Notes on a minibinder for methylated-DNA--protein-cysteine methyltransferase

The target is methylated-DNA--protein-cysteine methyltransferase from Pseudomonadota, possibly one domain of the full protein, and the binder is a minibinder of 92 residues.

Target sequence: MHFHDTLETPLGQILLAATAQGLSSVVFTERVPDGRPNTITDRAKRQLRAYFDGDVRDFSVPLDVAGTAFQKQVWRALATIEYGRTCAYRDIAEQIGNPKAVRAVGLANGKNPVAIIVPCHRVIGADGSLTGYASGVDRKAWLLKHEQAQ

Starting binder sequence: MTIEEFEQRLFEKYGLSEGQQAVVRAIFEGEEVDEIKRIVKALLSQKDKDYLIKVFNESADEIKSYFYKMYGPDVAEDVISVIGEVIEAMKQ

A model of the two together, with the target as the first chain:
Amino acid sequence: MHFHDTLETPLGQILLAATAQGLSSVVFTERVPDGRPNTITDRAKRQLRAYFDGDVRDFSVPLDVAGTAFQKQVWRALATIEYGRTCAYRDIAEQIGNPKAVRAVGLANGKNPVAIIVPCHRVIGADGSLTGYASGVDRKAWLLKHEQAQ
Amino acid sequence: MTIEEFEQRLFEKYGLSEGQQAVVRAIFEGEEVDEIKRIVKALLSQKDKDYLIKVFNESADEIKSYFYKMYGPDVAEDVISVIGEVIEAMKQ
């Protein structure tokens, strides 16, 4: 059974999706379907609202994401990047014990199904450039600036 | 544009076979070079390899540009390097 809800943010609408087990998706959207929430979407919504208000740095909502074992390994490593910090794709590759997997890490980062809570926005180019973000470079810049201002 | 949309655009533009598509996906989605070479050997005829080399040569700038924009210079350079290694393997 699938549940969903939306949240208005300074960056636009977010669609939240969950199973009974955990949050499965956080994506920016222009569509606002009728909600069918559960306790997971309620928790995620509250924590994301608090994040945008500057009141929360960490998230505790359980995740139930689909992906390959490698993708999940990358996403878990992303979750260790501290609020307000950044790193390069090669840093993540080193952290997961596969320093030659920079390309694979970059792709897995871009396929992150749970924006913000899994902080793919905190990974930048090795030259410090803000490169592509699935939800747009402007949103990535905003999120990084938001976290550094707190 | 998602990686899947970019892949599909290349597949349709050049009429790639299912085997050729599997190789492109393996490269773009981060498979290790040795495994990509094994896929090439298992799935591609020499005619498939020759055509795919032509496609990579013709689309190299477009591929580099996509990965640079989406993931930055590190990833873009790695993709092009892996394509080069695969091309050499396909030439035998």

Every structure, contact and binding effect described here is a computed estimate, and only experiments could confirm it.

The first candidate carries three substitutions in the binder: Glu29 to Tyr, Ile36 to Leu and Phe67 to Tyr. Together they are expected to reduce affinity, so the starting sequence remains the working design. None of the three positions does much beforehand. Glu29, on helix 2, and Phe67, on helix 4, each graze the target's Leu107, while Ile36, on helix 3, grazes the target's Arg103. With the new residues the model finds no binding pose it can trust, so there are no new contacts to compare. Such light contacts do not explain the drop, and nothing separates the three changes.

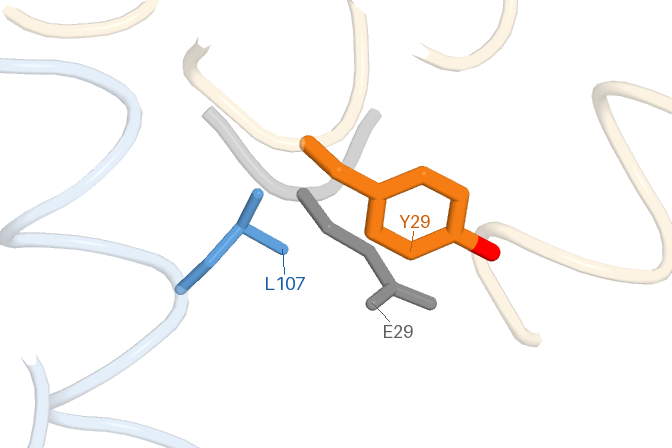
Close-up of the binder's Glu29 to Tyr substitution beside target residue Leu107, with the old side chain in gray, the new one in orange and the target in blue. These views use one predicted model apiece and draw its polar contacts as dashes; only those that persist from model to model count as bonds in the text.

Next come Glu4 to Asn, Gly30 to Asn and Gly72 to Asn, again made on the starting sequence. This candidate, too, is expected to reduce affinity and is set aside. In the working design Glu4, on helix 1, forms a salt bridge with the target's Lys111. Gly30 sits in a loop lightly touching the target's Arg103 and Ala104, and Gly72 lies in another loop near the target's Thr131. No reliable pose emerges for the variant. Asparagine has no charge, so the loss of the salt bridge to Lys111 may contribute, though the two glycine changes could matter as much.

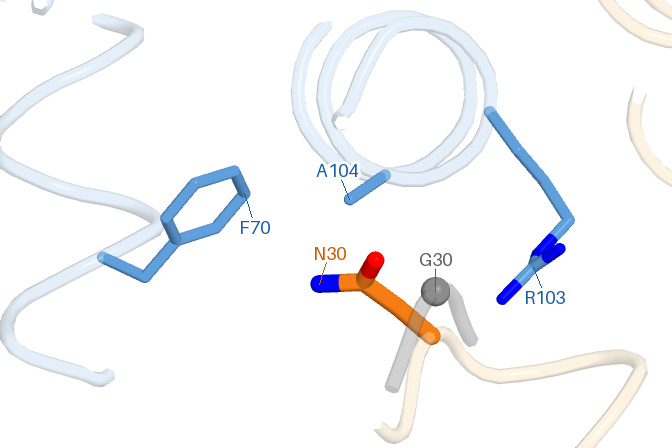
Close-up of the binder's Gly30 to Asn substitution, with target residues Phe70, Arg103 and Ala104.

Another candidate combines Glu4 to Tyr, Glu32 to Tyr and Val75 to Pro. It is expected to reduce affinity, and the working design does not change. Val75, on helix 5, rests against the target's Tyr89, Val102 and Arg103; Glu4 again holds Lys111, and Glu32, in a loop, only brushes the target's Asn98. The modelled pose of the variant is too uncertain to read. Proline is a poor fit inside most helices, so Pro75 may disturb the helix that carries many of the contacts, but the loss of Glu4's charge is mixed in with it.

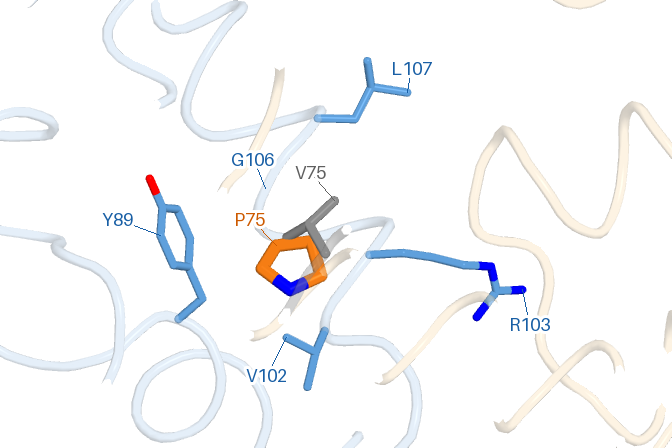
Close-up of the binder's Val75 to Pro substitution, with target residues Tyr89, Val102, Arg103, Gly106 and Leu107.

The same valine changes differently in a candidate with Ala26 to Trp, Phe28 to Met and Val75 to Gln. Affinity is again expected to fall, and the starting sequence stays in place. Ala26 and Phe28, both on helix 2, have only passing contact with the target's Arg103 and Leu107 respectively, whereas Val75 has the firmer packing already described. The model offers no dependable pose for the new residues. Glutamine is polar where valine is greasy, which may weaken the packing at position 75, but the large Trp26 could equally be to blame.

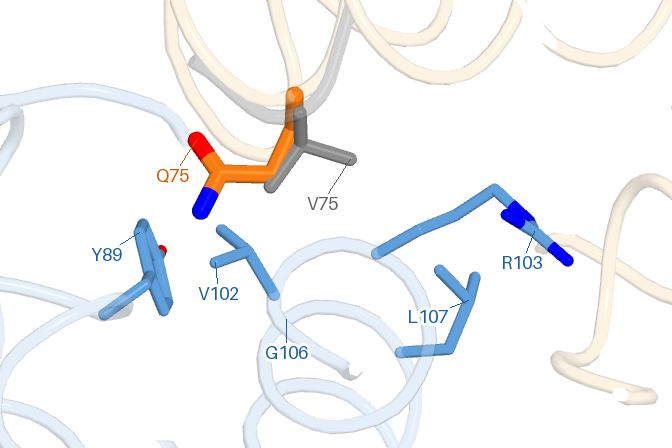
Close-up of the binder's Val75 to Gln substitution, laid onto the earlier design's pose, with target residues Tyr89, Val102, Arg103, Gly106 and Leu107.

Two helix 5 substitutions follow: Pro73 to Asp and Ile80 to Leu. The pair is expected to enhance affinity and becomes the working design. Pro73 only packs against the target's Asp127. Asp73 packs on both Ala126 and Asp127, and its side chain hydrogen-bonds to the backbone of both. Its negative charge also sits close to that of Asp127, which should be a cost. Position 80 has no steady contact with the target before or after. Elsewhere, the binder's Tyr68 gains a hydrogen bond to Asp127, Met70 packs on Gly132, and Asp74 bonds to the backbone of Arg90, while Val75 loses its packing on Arg103. The likeliest reason for the gain is that aspartate can accept hydrogen bonds with its side chain and proline cannot.

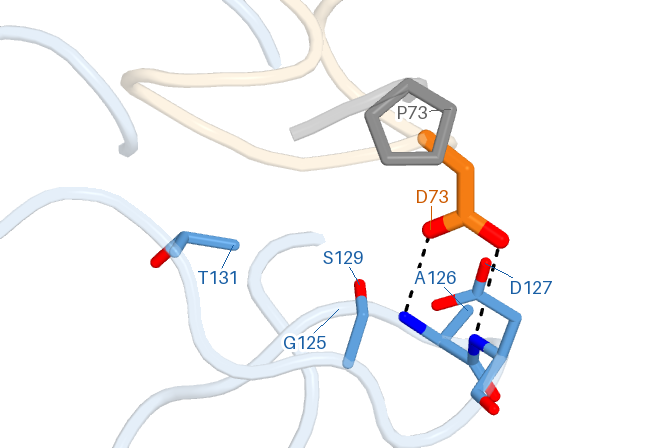
Close-up of the binder's Pro73 to Asp substitution, with target residues Gly125, Ala126, Asp127, Ser129 and Thr131.

On top of that design, the next candidate makes Phe28 to Leu, Gly30 to Glu and Tyr71 to Trp. Affinity is expected to rise by a large margin, and all three substitutions are carried forward. Tyr71, on helix 4, packs on the target's Gly106 and Leu107. Trp71 keeps both, adds Tyr89, and hydrogen-bonds through its side chain to the backbone of Gly106 and through its own backbone to Thr131. Glu30 now makes a backbone hydrogen bond to Arg103, and Leu28 still touches the target only lightly. Nearby, Glu29 packs on Leu107, and Glu31 packs on Phe70 and trades its backbone bond to Arg103 for one to Asn98. Two contacts disappear: Met70's packing on Gly132 and Asp74's salt bridge with Arg90. Tryptophan's larger aromatic surface probably helps, but the three changes are not tested apart.

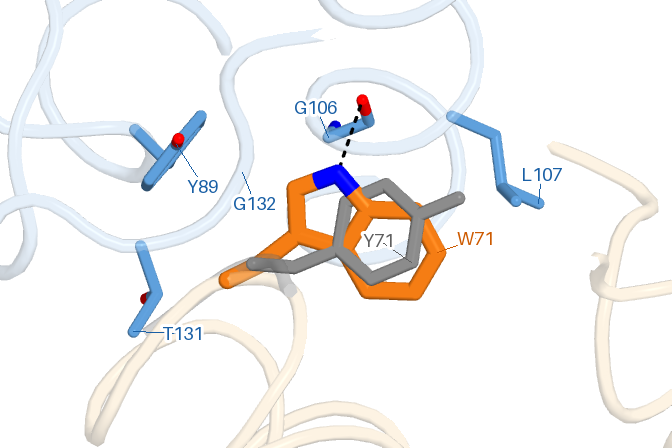
Close-up of the binder's Tyr71 to Trp substitution, with target residues Tyr89, Gly106, Leu107, Thr131 and Gly132.

Lys69 to Asn, Asp74 to Ser and Asp78 to Phe are tried next. This combination is expected to reduce affinity severely and is dropped. Lys69 has only slight contact with the target's Thr131, but the two helix 5 aspartates are busy. Asp74 hydrogen-bonds to the backbone of Tyr89 and Arg90 and packs on both, as well as on Val102 and Ala126. Asp78 bonds to the backbone of Val102 and Arg103, packs on Val102 and forms a salt bridge with Arg103. No trustworthy pose survives. Phenylalanine's side chain cannot make hydrogen bonds of that kind, which plausibly hurts at position 78, though Ser74 may share the blame.

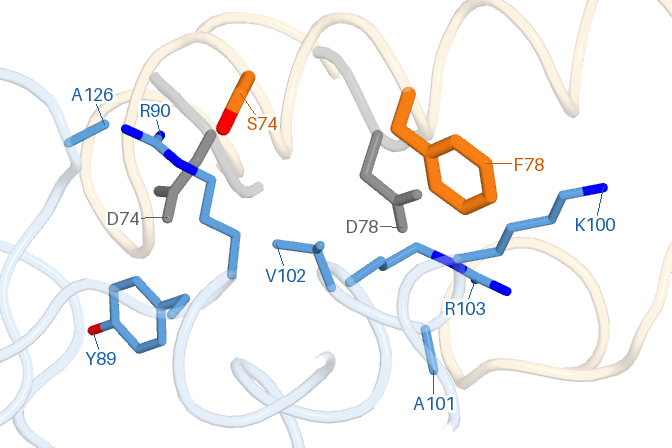
Close-up of the binder's Asp74 to Ser and Asp78 to Phe substitutions, with target residues Tyr89, Arg90, Lys100, Ala101, Val102, Arg103 and Ala126.

Glu30 to Gly, Met70 to Gln and Asp73 to Gly make up the following candidate. It is expected to reduce affinity by a wide margin, leaving the working design untouched. This time the pose is readable. Gln70 keeps the backbone-to-backbone hydrogen bond with the target's Gly132 that Met70 makes. Gly73 has no steady contact, so the bonds and packing at Ala126 and Asp127 vanish. Gly30 merely grazes Arg103, Ala104 and Leu107. The neighbors shift as well: Glu29 leaves Leu107, and Glu31 leaves Phe70 and Asn98, returning to a backbone bond with Arg103. Glycine has no side chain to replace what Asp73 does, a probable part of the loss.

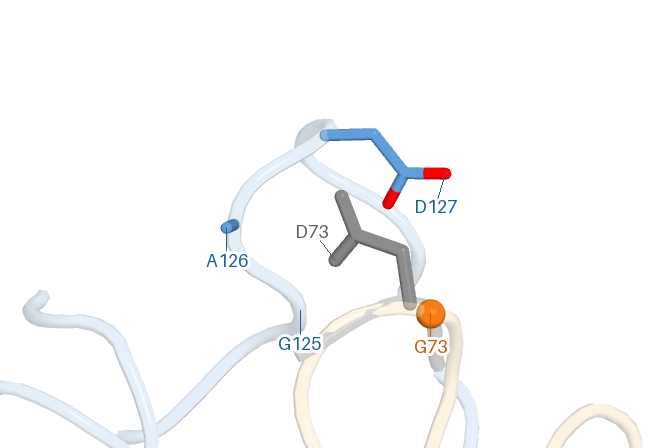
Close-up of the binder's Asp73 to Gly substitution, with target residues Gly125, Ala126 and Asp127.

A further candidate carries Val33 to Ala, Trp71 to Arg and Val79 to Thr. Affinity is expected to drop heavily, and none of the three is kept. Val33, on helix 3, packs on the target's Lys100, and Val79, on helix 5, packs on Arg103. Trp71 has the aromatic packing and hydrogen bonds gained earlier. The variant yields no pose worth interpreting. Arginine is charged and lacks an aromatic ring, so it is unlikely to replace tryptophan against Tyr89 and Leu107, but the two smaller changes also touch real contacts.

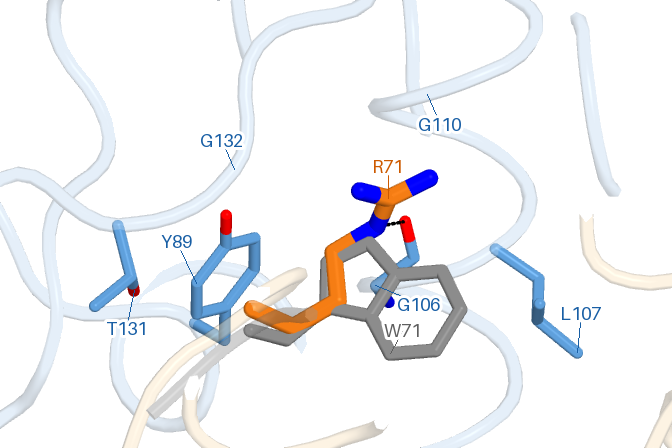
Close-up of the binder's Trp71 to Arg substitution, with target residues Tyr89, Gly106, Leu107, Gly110, Thr131 and Gly132.

Helix 5 alone changes in the candidate with Asp73 to Ser, Asp74 to His and Val82 to Ile. The result is expected to reduce affinity greatly, and the working design stands. Asp73 and Asp74 together hold the backbone of four target residues, Ala126, Asp127, Tyr89 and Arg90, while Val82 packs on Arg103. With the substitutions in place the model reaches no reliable pose. Histidine is bulkier than aspartate and lacks its full negative charge, which may unsettle position 74. The role of Ser73 or Ile82 cannot be separated from it.

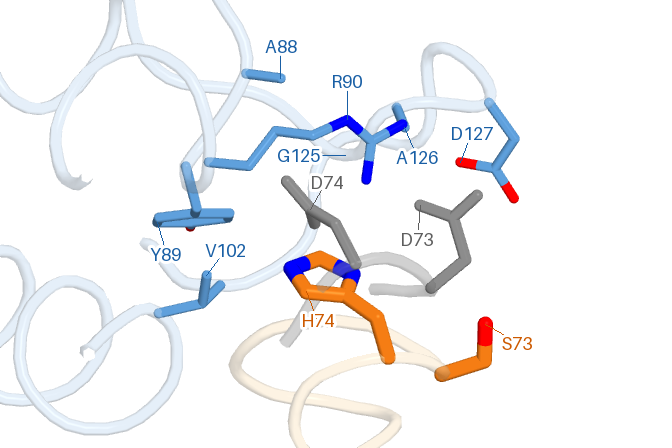
Close-up of the binder's Asp73 to Ser and Asp74 to His substitutions, with target residues Ala88, Tyr89, Arg90, Val102, Gly125, Ala126 and Asp127.

A subtler set is Glu30 to Asp, Ile36 to Val and Asp74 to Glu. Even so, it is expected to reduce affinity by a large amount, and it is not adopted. Asp30 keeps the backbone hydrogen bond to Arg103, and Val36 loses what was only a slight touch there. At position 74, Glu packs on Arg90 and forms a salt bridge with it, but gives up the hydrogen bonds to the backbone of Tyr89 and Arg90 and the packing on Tyr89, Val102 and Ala126. Val33 also comes off Lys100, and Asp73 loses Ala126. Glutamate has the same charge as aspartate but a longer side chain, so length may be what matters here.

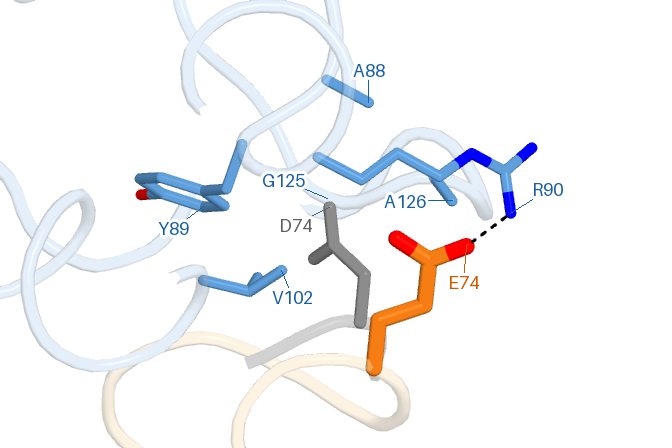
Close-up of the binder's Asp74 to Glu substitution, with target residues Ala88, Tyr89, Arg90, Val102, Gly125 and Ala126.

Gln20 to Asn, Asp78 to Asn and Ser81 to Tyr come next. They are expected to enhance affinity, and the working design takes on all three. Position 20 has no steady target contact either way. Asn78 gives up the salt bridge with Arg103, yet its side chain hydrogen-bonds to the backbone of Lys100, Val102 and Arg103, and it packs on the last two. Tyr81, replacing a serine that touched nothing, packs on Lys100. Around them, Ala26 gains a backbone hydrogen bond to Arg103 and Asp34 a salt bridge with Lys100. Against that, Lys37 brings a like charge near Lys100, Glu32 loses its bond to Asn98, and Glu85 loses its salt bridge with Lys100. Asparagine's ability to hydrogen-bond without a charge seems to suit position 78, though Tyr81 may account for part of the gain.

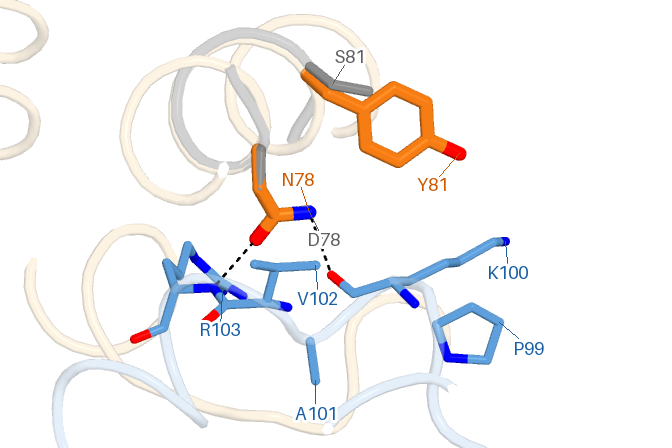
Close-up of the binder's Asp78 to Asn and Ser81 to Tyr substitutions, with target residues Pro99, Lys100, Ala101, Val102 and Arg103.

Attention moves to the helix 2 end and its loop with Leu28 to Phe and Glu31 to Arg. Affinity is expected to fall sharply, and neither substitution is retained. Leu28 now makes a backbone hydrogen bond to Arg103, while Glu31 packs on Phe70 and bonds through its backbone to Asn98. The variant's pose cannot be trusted. Arg31 puts a positive charge in a stretch that lies against the target's own Arg103, which may repel it. Phenylalanine was already present at position 28 in the starting sequence, so it is not ruled out by itself.

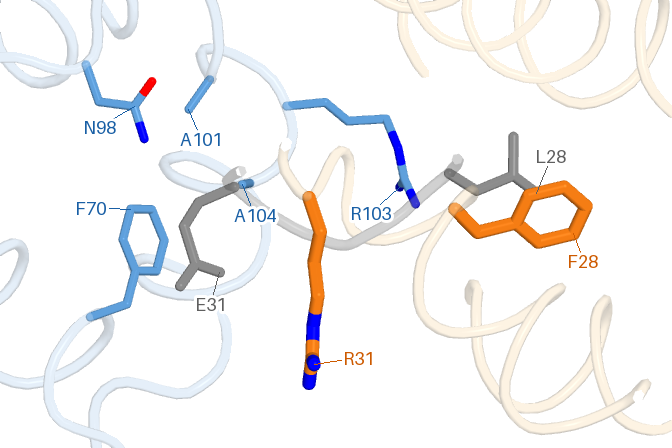
Close-up of the binder's Leu28 to Phe and Glu31 to Arg substitutions, with target residues Phe70, Asn98, Ala101, Arg103 and Ala104.

Leu28 changes again, this time to Glu, alongside Glu29 to Asn. The pair is expected to reduce affinity strongly, so the working design is unchanged. Before the change, Leu28 offers its backbone to Arg103 and Glu29 packs on Leu107. Afterward there is no pose firm enough to describe. The contacts do not clearly explain the size of the loss, since Leu28's hydrogen bond comes from its backbone rather than its side chain.

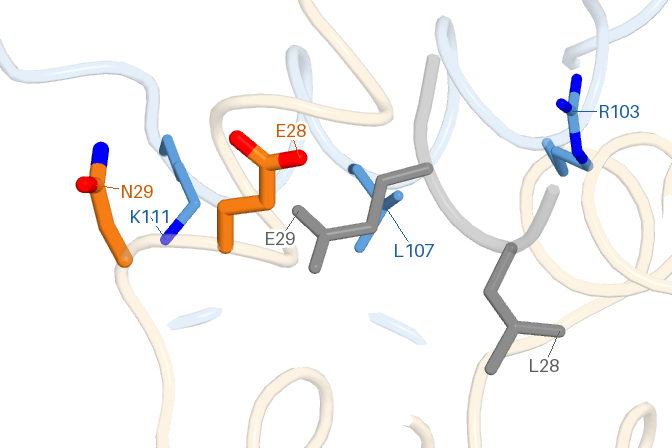
Close-up of the binder's Leu28 to Glu and Glu29 to Asn substitutions, laid onto the earlier design's pose, with target residues Arg103, Leu107 and Lys111.

One more candidate pairs Glu32 to Pro with Trp71 to Tyr. It is expected to reduce affinity greatly and is not carried forward. Glu32 just brushes Asn98, whereas Trp71 packs on Tyr89, Gly106 and Leu107 and bonds to Gly106 and Thr131. The model again gives no dependable pose. Tyrosine has a smaller aromatic surface than tryptophan, which may cost some packing, but it served in the starting sequence, so the rigid Pro32 is also a suspect.

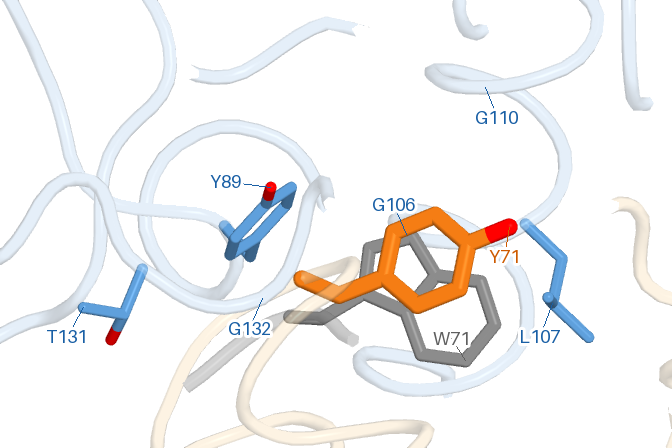
Close-up of the binder's Trp71 to Tyr substitution, with target residues Tyr89, Gly106, Leu107, Gly110, Thr131 and Gly132.

The best design overall is therefore the one that took on Asn20, Asn78 and Tyr81. It differs from the start at eight positions, the others being Leu28, Glu30, Trp71, Asp73 and Leu80. Its predicted affinity is far better than the starting design's, and its modelled interface is confident.

Best binder sequence: MTIEEFEQRLFEKYGLSEGNQAVVRAILEEEEVDEIKRIVKALLSQKDKDYLIKVFNESADEIKSYFYKMWGDDVAENVLYVIGEVIEAMKQ

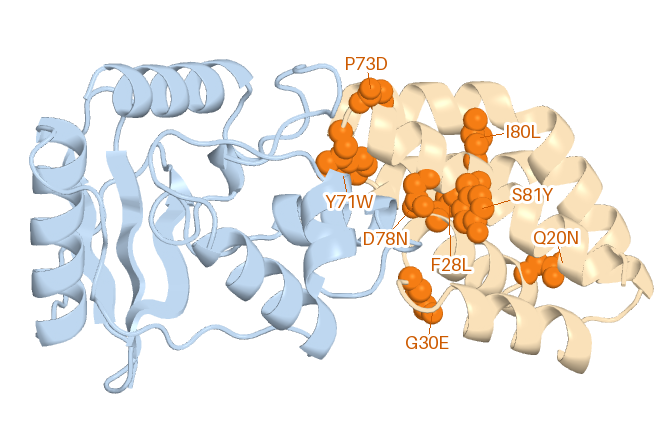
The whole complex, with the target in pale blue, the binder in pale orange and the side chains that differ from the start shown as orange spheres.

Taken together, the predictions favor a binder that meets this target's exposed backbone with short polar side chains and its greasy patches with aromatic or branched ones. Helix 5 carries much of the interface. Position 73 favors aspartate, which reaches the backbone of Ala126 and Asp127; the candidates with glycine or serine there fare much worse. Position 74 also favors aspartate, since serine, histidine and even the like-charged glutamate all appear in losing combinations. Position 75 favors a compact greasy residue such as valine over proline or glutamine, and position 78 a side chain that can hydrogen-bond, with asparagine doing well and phenylalanine poorly. On helix 4, position 71 favors a large aromatic, tryptophan above all, against Tyr89, Gly106 and Leu107; arginine is best avoided. Where helix 2 runs into its loop, residues 26 to 31 mostly offer backbone hydrogen bonds to Arg103 and Asn98, so changes there deserve care, particularly a positive charge at position 31. A negative residue at position 4, facing Lys111, and tyrosine at position 81, against Lys100, also look useful. Nearly all of these lessons come from substitutions made together, so each is a lead to test singly rather than a settled rule.